Designing a helical minibinder against a Clostridium regulatory protein

The site on this Clostridium regulatory protein poses a problem of mixed chemistry. Its greasy side chains lie among lysines, glutamates, serines and exposed backbone groups, so a binder has to cover nonpolar surface without stranding polar atoms that would otherwise bond to water.

Target sequence: MYEKTIDILKKIGVNYKEIKHEVIFHDHKAAKVKKIFSLEGIETKTLLLKTKREDLYAFTTIEAKKLYPSIIKKLLNERIAMASSEEILLYTGCFPGCVAPFGYAKEISLIVDSEIFQYDKLIFSPGVPMKTVEITTADFSKLLKKIDNKVMYFFPSRN

Starting binder, 63 residues: MTVEEIEAIIEYLKMMEKEFREEYEENYDLDDDDDDDYDDEYFQKMYEFSQIISFFEYLLLEQ

Folding the sequences together gives this model.
């Protein structure tokens, strides 16, 4: 997964920061990397979701946000579950908890939280626990239009 | 920590992840309202399992 993620950035001509860092025990990993390496982007997380029909979705959202599963259920019109750690490795080649926001075979659909585009940059995992990547949200939008995966947008609920 | 200790921790964490997911799936048909708090807790805990397992799997590779 790591190489596929970087290869896509290179092919599209996205300017990116790539940081190699020590692996941090799960708590506040992205925030610690951001502070140490003076990154500016909003921290994101990606979750691999599975339906009863075994359809797979990579859902990318802001690290600090709740997941709002009812909105995703309405978007998909299906019940959803998290893929297990074994399923994440099997289907994506990512380390569990390090799921990348892109780089998948076209059969895996992407759900992207539209709130990410309120920020100038985002920070994400490229599928391995010792690497962190920062790109502009404008370049992320461009990338999403060029890949062959189905892309759906998650819109946060109204207050 | 020894390799054997790390492997035992990973196996235990994967077992806990499986049991937690199975418990959630047993209650899946009991949701007759929009209970986002229960479903959100499930997803948050599954995400935490995956992060902790990833940490120990990476430690194992560094051995």
């Amino acid at each position: 997964m790591y190489e596929k993620t970087i290869d896509i950035l290179k092919k599209i001509g996205v300017n990116y920061k790539e940081i190699k860092h020590e692996v941090i025990f799960h708590d506040h990993k992205a925030a610690k990397v951001k502070k140490i390496f003076s990154l500016e982007g909003i921290e994101t997380k990606t979750l691999l979701l599975k339906t009863k029909r075994e359809d797979l979705y990579a859902f990318t959202t802001i690290e600090a946000k709740k997941l709002y599963p009812s909105i995703i259920k309405k978007l998909l019109n299906e019940r959803i579950a998290m893929a297990s750690s074994e399923e994440i490795l099997l289907y994506t080649g990512c380390f569990p908890g390090c799921v990348a926001p892109f780089g998948y075979a076209k059969e895996i659909s992407l759900i992207v939280d539209s709130e990410i585009f309120q920020y100038d940059k985002l920070i994400f995992s490229p599928g391995v626990p010792m690497k962190t990547v920062e790109i502009t949200t404008a370049d992320f939008s461009k990338l999403l239009k060029k890949i062959d995966n189905k892309v759906m947008y998650f819109f946060p609920s109204r207050n | 920590m020894t390799v054997e200790e790390i492997e035992a921790i990973i196996e235990y964490l994967k077992m806990m992840e499986k049991e937690f997911r199975e418990e959630y799936e047993e209650n899946y048909d009991l949701d007759d309202d929009d209970d986002d708090d229960y479903d959100d807790e499930y997803f948050q805990k599954m995400y935490e399992f995956s992060q902790i397992i990833s940490f120990f799997e990476y430690l194992l590779l560094e051995q």

All the structures and binding outcomes here come from prediction, not from measurement.

The starting binder has two helices joined by an acidic loop. Its first helix meets the target around Ser84 to Glu87 and at Arg79. Its second runs from the target's Pro69 and Met82, past Pro96, to Phe25 and Val23. Each mutant is made from the best design so far and compared with it, and every replacement is in the binder.

1. Phe55 to Tyr, in the second helix, leaves predicted affinity about level. The ring still lies against the target's Val23 and Phe25 and now reaches Ile24 too. Tyrosine preserves the aromatic surface, and its hydroxyl brings no evident benefit. The starting design stays.

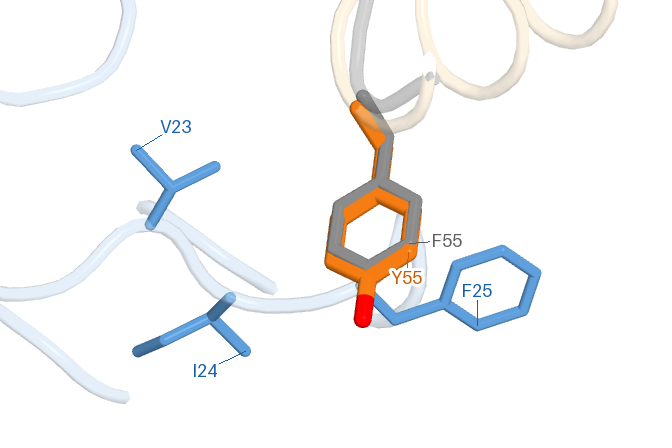
Phe55 to Tyr beside target Val23, Ile24 and Phe25, with the old side chain gray, the new one orange and target residues blue. These views use one predicted model apiece and draw its polar contacts as dashes; a bond that most other predictions lack is treated as absent in the text.

2. Asp37 to Gly, early in the second helix, makes little difference to the calculation. The aspartate only grazes the target's Lys66, and glycine has no lasting partner. Elsewhere, binder Asp29 loses its salt bridge to target Arg79 and binder Ser50 its hydrogen bond to target Gly97, apparently at little cost. The replacement is not kept.

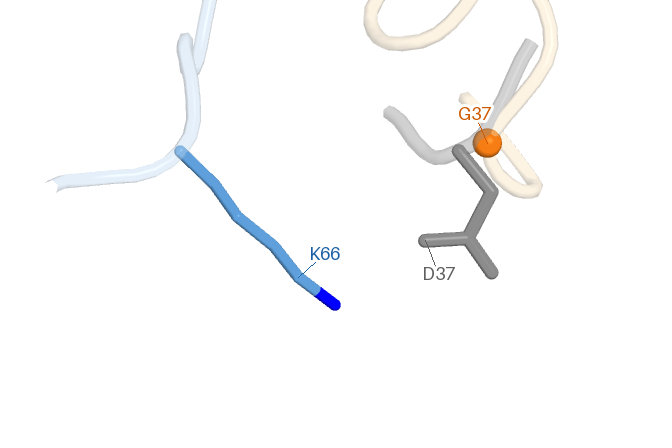
Asp37 to Gly, with target Lys66.

3. Asp36 to Ile, Phe55 to Tyr and Tyr58 to Arg, all in the second helix, give a mutant that is less likely to bind, by the model. It cannot be placed reliably on the target, so only the old contacts guide us. Asp36 hydrogen bonds to target Ser70, which an isoleucine side chain cannot do, and Tyr58 covers target Val23, Pro129 and Met130, an awkward place for a charge. Since Tyr55 alone is tolerated, those two are the likelier culprits. All three are dropped.

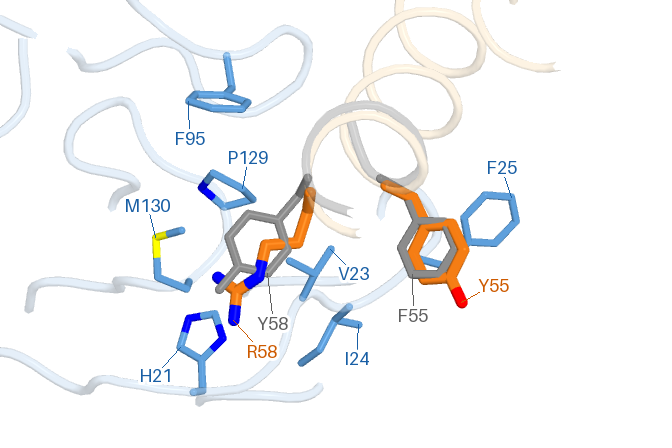
Tyr58 to Arg and Phe55 to Tyr, with target Val23, Phe25, Pro129 and Met130.

4. Ser50 to Gln, midway along the second helix, is favored by the calculation. Serine touches the target's Pro96 and hydrogen bonds to the Gly97 backbone. Glutamine keeps the proline contact but bonds to the backbone of target Ala83 instead. Its longer reach probably lets it fill the gap while still satisfying a polar group. This becomes the best design so far.

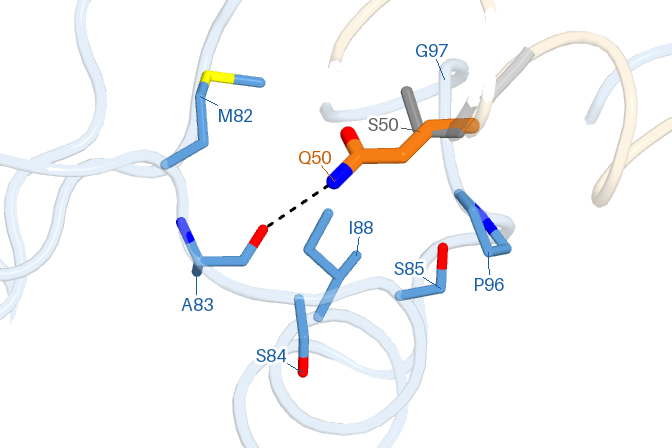
Ser50 to Gln, with target Ala83, Pro96 and Gly97.

5. With Glu25 to Ala, in the first helix, the prediction hardly moves. Glutamate's faint contact with target Ala81 disappears, while binder Arg21 settles against target Ser84. The acid seems to contribute little, and the alanine is not adopted.

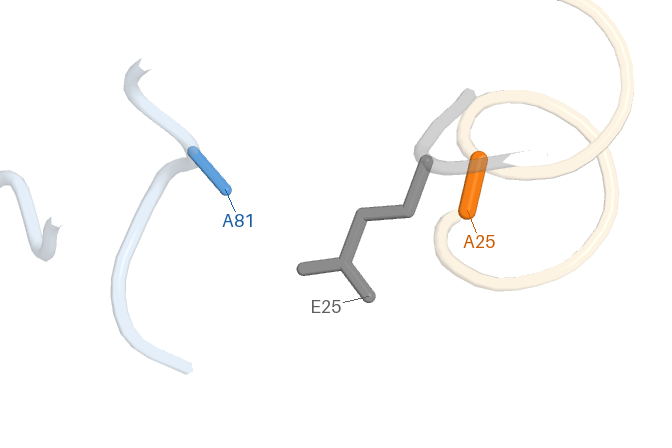
Glu25 to Ala, with target Ala81.

6. Ser54 to Gly and Phe55 to Tyr, neighbors in the second helix, come out ahead in the prediction. Serine's hydrogen bond to the target's Pro96 backbone goes, and glycine just brushes Phe95 and Pro96. Tyr55 keeps the ring against target Val23 and Phe25, and binder Gln50 gains contact with target Ile88. Tyr55 alone was neutral in an earlier background, which points to glycine or the combination; removing a side chain may let the helix sit more snugly. Both are carried forward.

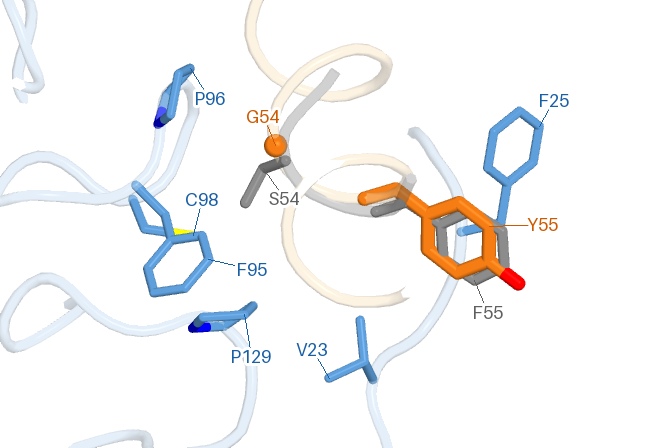
Ser54 to Gly and Phe55 to Tyr, with target Val23, Phe25, Phe95 and Pro96.

7. Gly54 to Lys and Tyr55 to Asp, at the same two positions, make predicted affinity fall. Lysine lies against the target's His26, Pro96 and Gly97, while aspartate touches Phe25 and hydrogen bonds to His26 but gives up Val23. Farther along the helix, binder Asp36 and Asp40 lose hydrogen bonds to target Ser70 and Leu67. Despite new contacts from the first helix, crowding position 54 or trading a ring for a charge may unseat the second. Neither is kept.

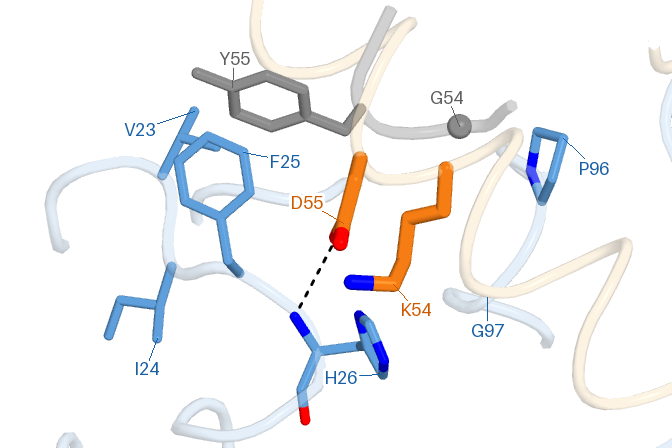
Gly54 to Lys and Tyr55 to Asp, with target Val23, Phe25, His26 and Pro96.

8. Glu17 to Ser in the first helix, with Gln51 to Phe in the second, is disfavored by the calculation. Glutamate hydrogen bonds to both the side chain and backbone of target Ser85, whereas the short serine holds nothing. Phenylalanine turns a marginal contact into a broad one with target Phe25, His26, Asp27 and Gly97. However, binder Glu48 now sits near the like-charged target Asp27, and binder Tyr47 loses its hydrogen bond to target Glu63. Either replacement could be responsible, and both are discarded.

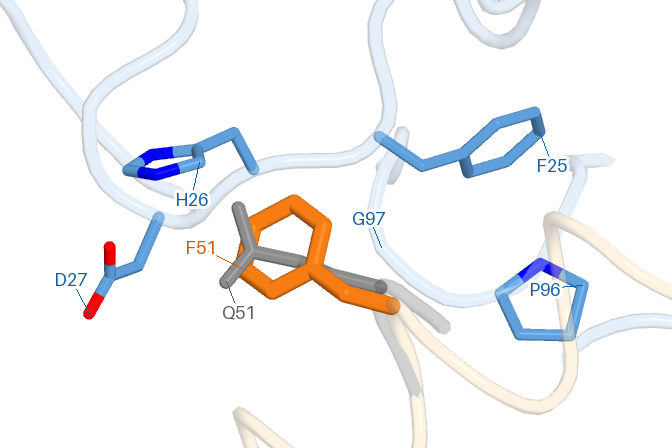
Gln51 to Phe, with target Phe25, His26, Asp27 and Gly97.

9. Predicted affinity rises with Lys14 to Leu in the first helix and Ile52 to Met in the second. Lysine's salt bridge to target Glu86 gives way to a glancing leucine contact with Ser85 and Glu86. Methionine rests on target Phe25, as isoleucine does. These contacts do not explain the gain, though they suggest the salt bridge is dispensable. The pair joins the best design so far.

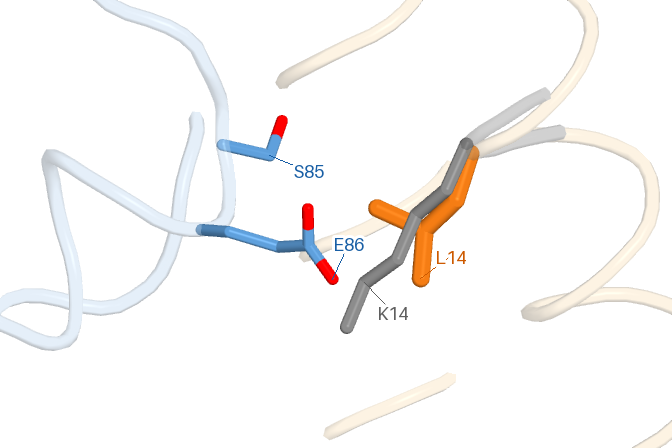
Lys14 to Leu, with target Ser85 and Glu86.

10. Arg21 to Ile in the first helix and Asp34 to Thr in the loop come out roughly even in the prediction. Isoleucine removes a positive charge near the target's Lys50 and sits against Ser84. Threonine hydrogen bonds to target Lys73, where aspartate has no stable partner. Both look chemically sensible, yet together they bring no clear gain and are set aside.

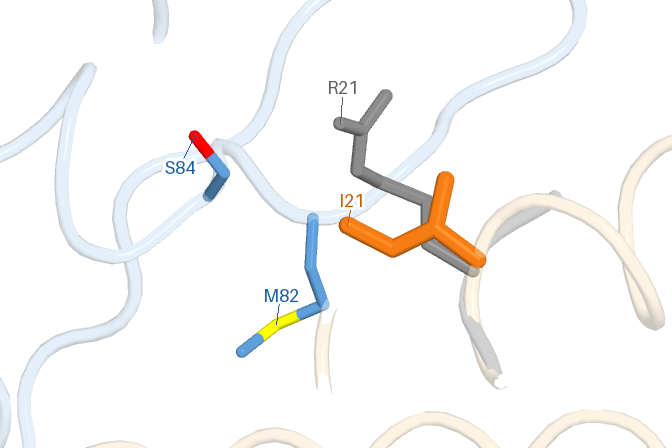
Arg21 to Ile, with target Met82 and Ser84.

11. Arg21 to Ile, now with Asp39 to Ala and Met46 to Ile in the second helix, is more likely to bind, by the model. Ile21 again trades the repulsion from target Lys50 for contact with Ser84. Ala39 stays against target Pro69 but gives up a salt bridge to Lys73, and Ile46 takes over methionine's place on target Met82. Binder Tyr24 gains contact with target Ala81 and a hydrogen bond to the Ile80 backbone, while binder Asp29 pairs with target Lys52. Less charge and more compact side chains may help both helices seat, but no single replacement can be credited. All three are carried forward.

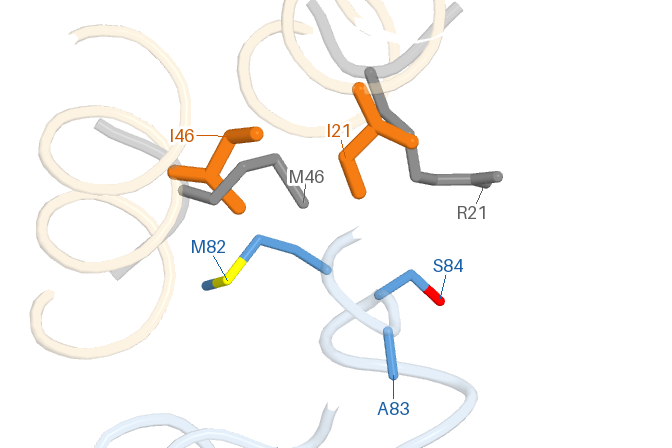
Arg21 to Ile and Met46 to Ile, with target Met82, Ala83 and Ser84.

12. Leu30 to Phe and Asp31 to Ser, both in the loop, leave the predicted binding much as it is. Neither leucine nor phenylalanine engages the target, and serine loses only a fleeting approach to target Arg79. This stretch seems to lie outside the working interface, and the pair is not retained.

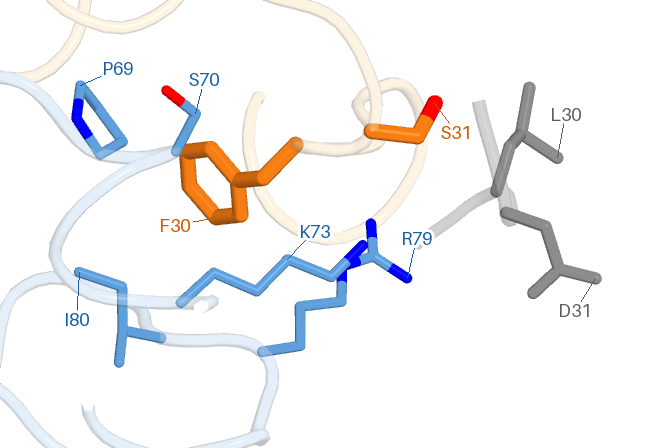
Leu30 to Phe and Asp31 to Ser, with the old binder laid onto the new pose and target Lys73, Arg79 and Ile80 drawn.

13. Asp40 to Tyr, in the second helix, is neither favored nor disfavored by the calculation. Aspartate touches the target's Lys66 and hydrogen bonds to the Leu67 backbone; tyrosine instead spreads over Lys66, Leu67 and Tyr68. The added surface may simply offset the lost bond. Asp40 stays.

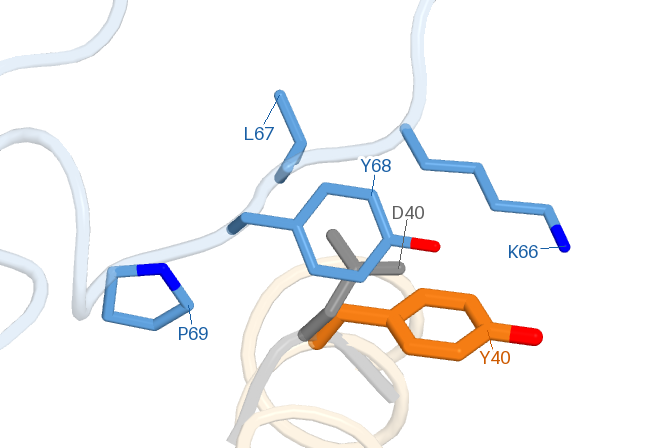
Asp40 to Tyr, with target Lys66, Leu67 and Tyr68.

14. Leu30 to Asn in the loop and Phe43 to Trp in the second helix produce no real shift in predicted affinity. Asparagine only skims target Arg79. Phe43 occupies a hydrophobic patch formed by target Leu67, Pro69, Ile80, Ala81 and Met82, and tryptophan extends this to Leu49 and Ile72. Meanwhile binder Tyr24 and Asp29 lose their bonds to target Ile80 and Lys52, perhaps cancelling any benefit. Neither replacement is kept.

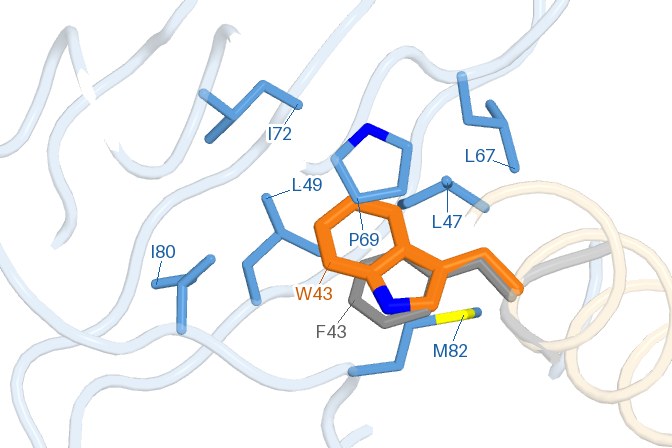
Phe43 to Trp, with target Leu49, Leu67, Pro69, Ile72, Ile80 and Met82.

15. Asp29 to Glu, at the end of the first helix, is about as likely to bind, by the model. The longer acid loses the salt bridge to target Lys52 and makes only slight contact with Arg79. This peripheral ion pair appears to be worth little, and the best design so far stands.

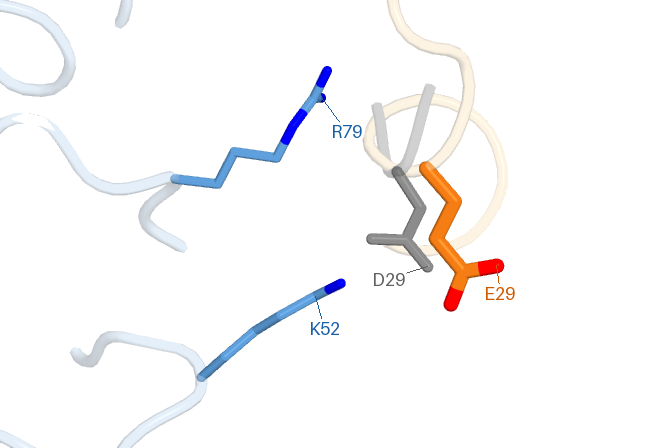
Asp29 to Glu, with target Lys52 and Arg79.

16. Asp40 to Tyr, Phe43 to Trp and Leu61 to Glu, all in the second helix, finish level in the prediction. Tyrosine again covers target Lys66 to Tyr68, tryptophan adds target Leu49 to the phenylalanine's contacts, and glutamate lies against target Phe95 as leucine does. Binder Asp33 gains a salt bridge to target Lys74 as Asp29 loses its own. Larger rings again fit without evident reward, and the mutant is not adopted.

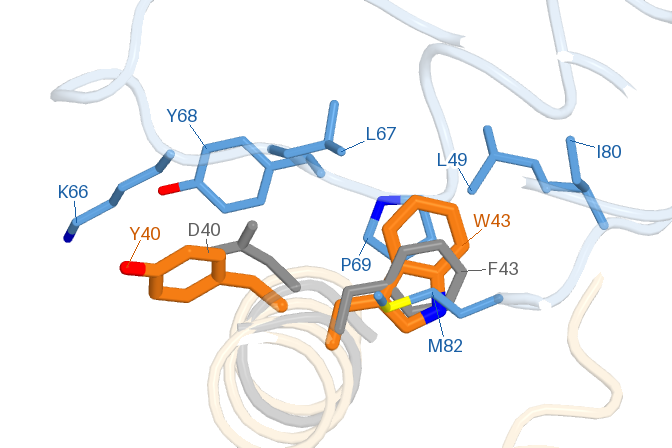
Asp40 to Tyr and Phe43 to Trp, with target Leu49, Lys66, Leu67, Tyr68 and Met82.

17. Tyr28 to Phe in the first helix and Met52 to Ser in the second leave predicted affinity essentially unchanged. Residue 28 goes from a marginal contact with target Arg79 to a hydrogen bond through its own backbone. Serine gives up methionine's contact with target Phe25 and His26 but hydrogen bonds to the histidine. Position 52 thus seems able to use either chemistry. Neither is carried forward.

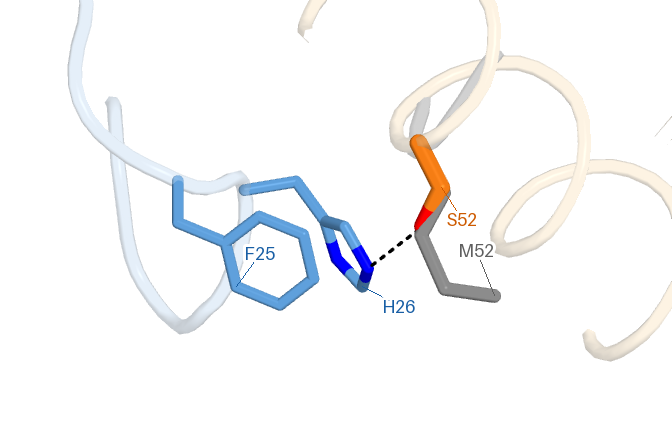
Met52 to Ser, with target Phe25 and His26.

18. For Glu25 to Ile in the first helix and Leu30 to Asn in the loop, the calculation shows no clear preference. Isoleucine meets target Ala81 as glutamate does, residue 30 stays clear of the target, and binder Tyr24 loses its bond to target Ile80. As with alanine earlier, position 25 seems indifferent to the side chain. The pair is left out.

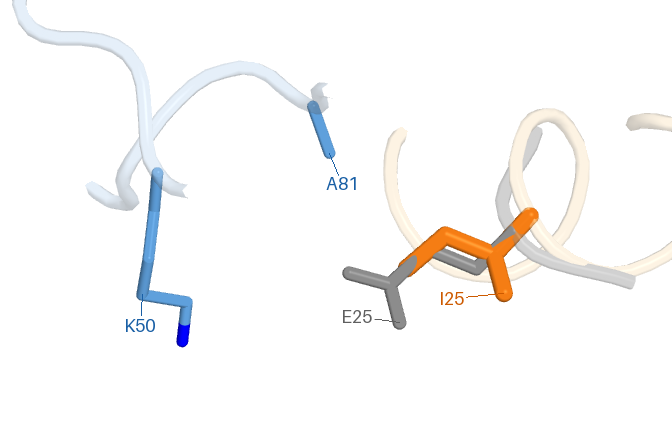
Glu25 to Ile, with target Lys50 and Ala81.

The best design overall is mutant 11, which combines Lys14 to Leu, Arg21 to Ile, Asp39 to Ala, Met46 to Ile, Ser50 to Gln, Ile52 to Met, Ser54 to Gly and Phe55 to Tyr. It comes out far ahead of the start in the prediction, with a confidently modelled interface.

Final sequence: MTVEEIEAIIEYLLMMEKEFIEEYEENYDLDDDDDDDYADEYFQKIYEFQQMIGYFEYLLLEQ

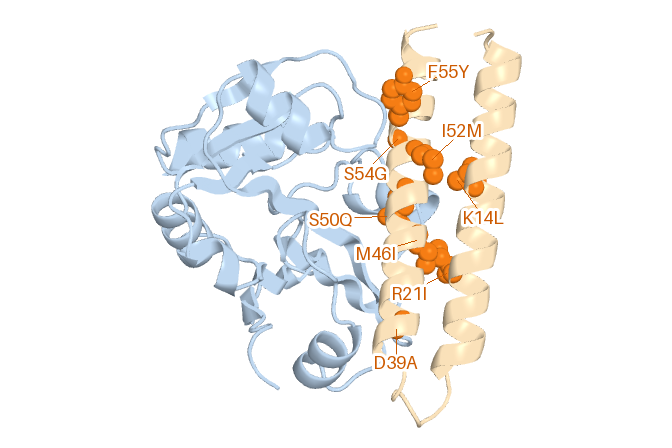
The whole final complex, with the target pale blue, the binder pale orange and side chains that differ from the start as orange spheres.

The predictions favor a binder whose second helix covers the target's nonpolar patches. That means an aromatic at binder position 43 for target Leu67, Pro69, Ile80 and Met82, where phenylalanine suffices, and rings at 55 and 58 for target Val23, Phe25, Pro129 and Met130. The clearest single preference is glutamine at 50, reaching the target's Ala83 backbone. Glycine at 54, alanine at 39, leucine at 14 and isoleucine at 21 and 46 all belong to favored combinations.

Binder Glu17 and Asp36, which hydrogen bond to target Ser85 and Ser70, look worth preserving, though each was only removed alongside other replacements. With the same caution, the predictions argue against charges at 54, 55 and 58 and a bulky ring at 51. They show little reward for peripheral salt bridges, loop replacements or larger rings at 40 and 43.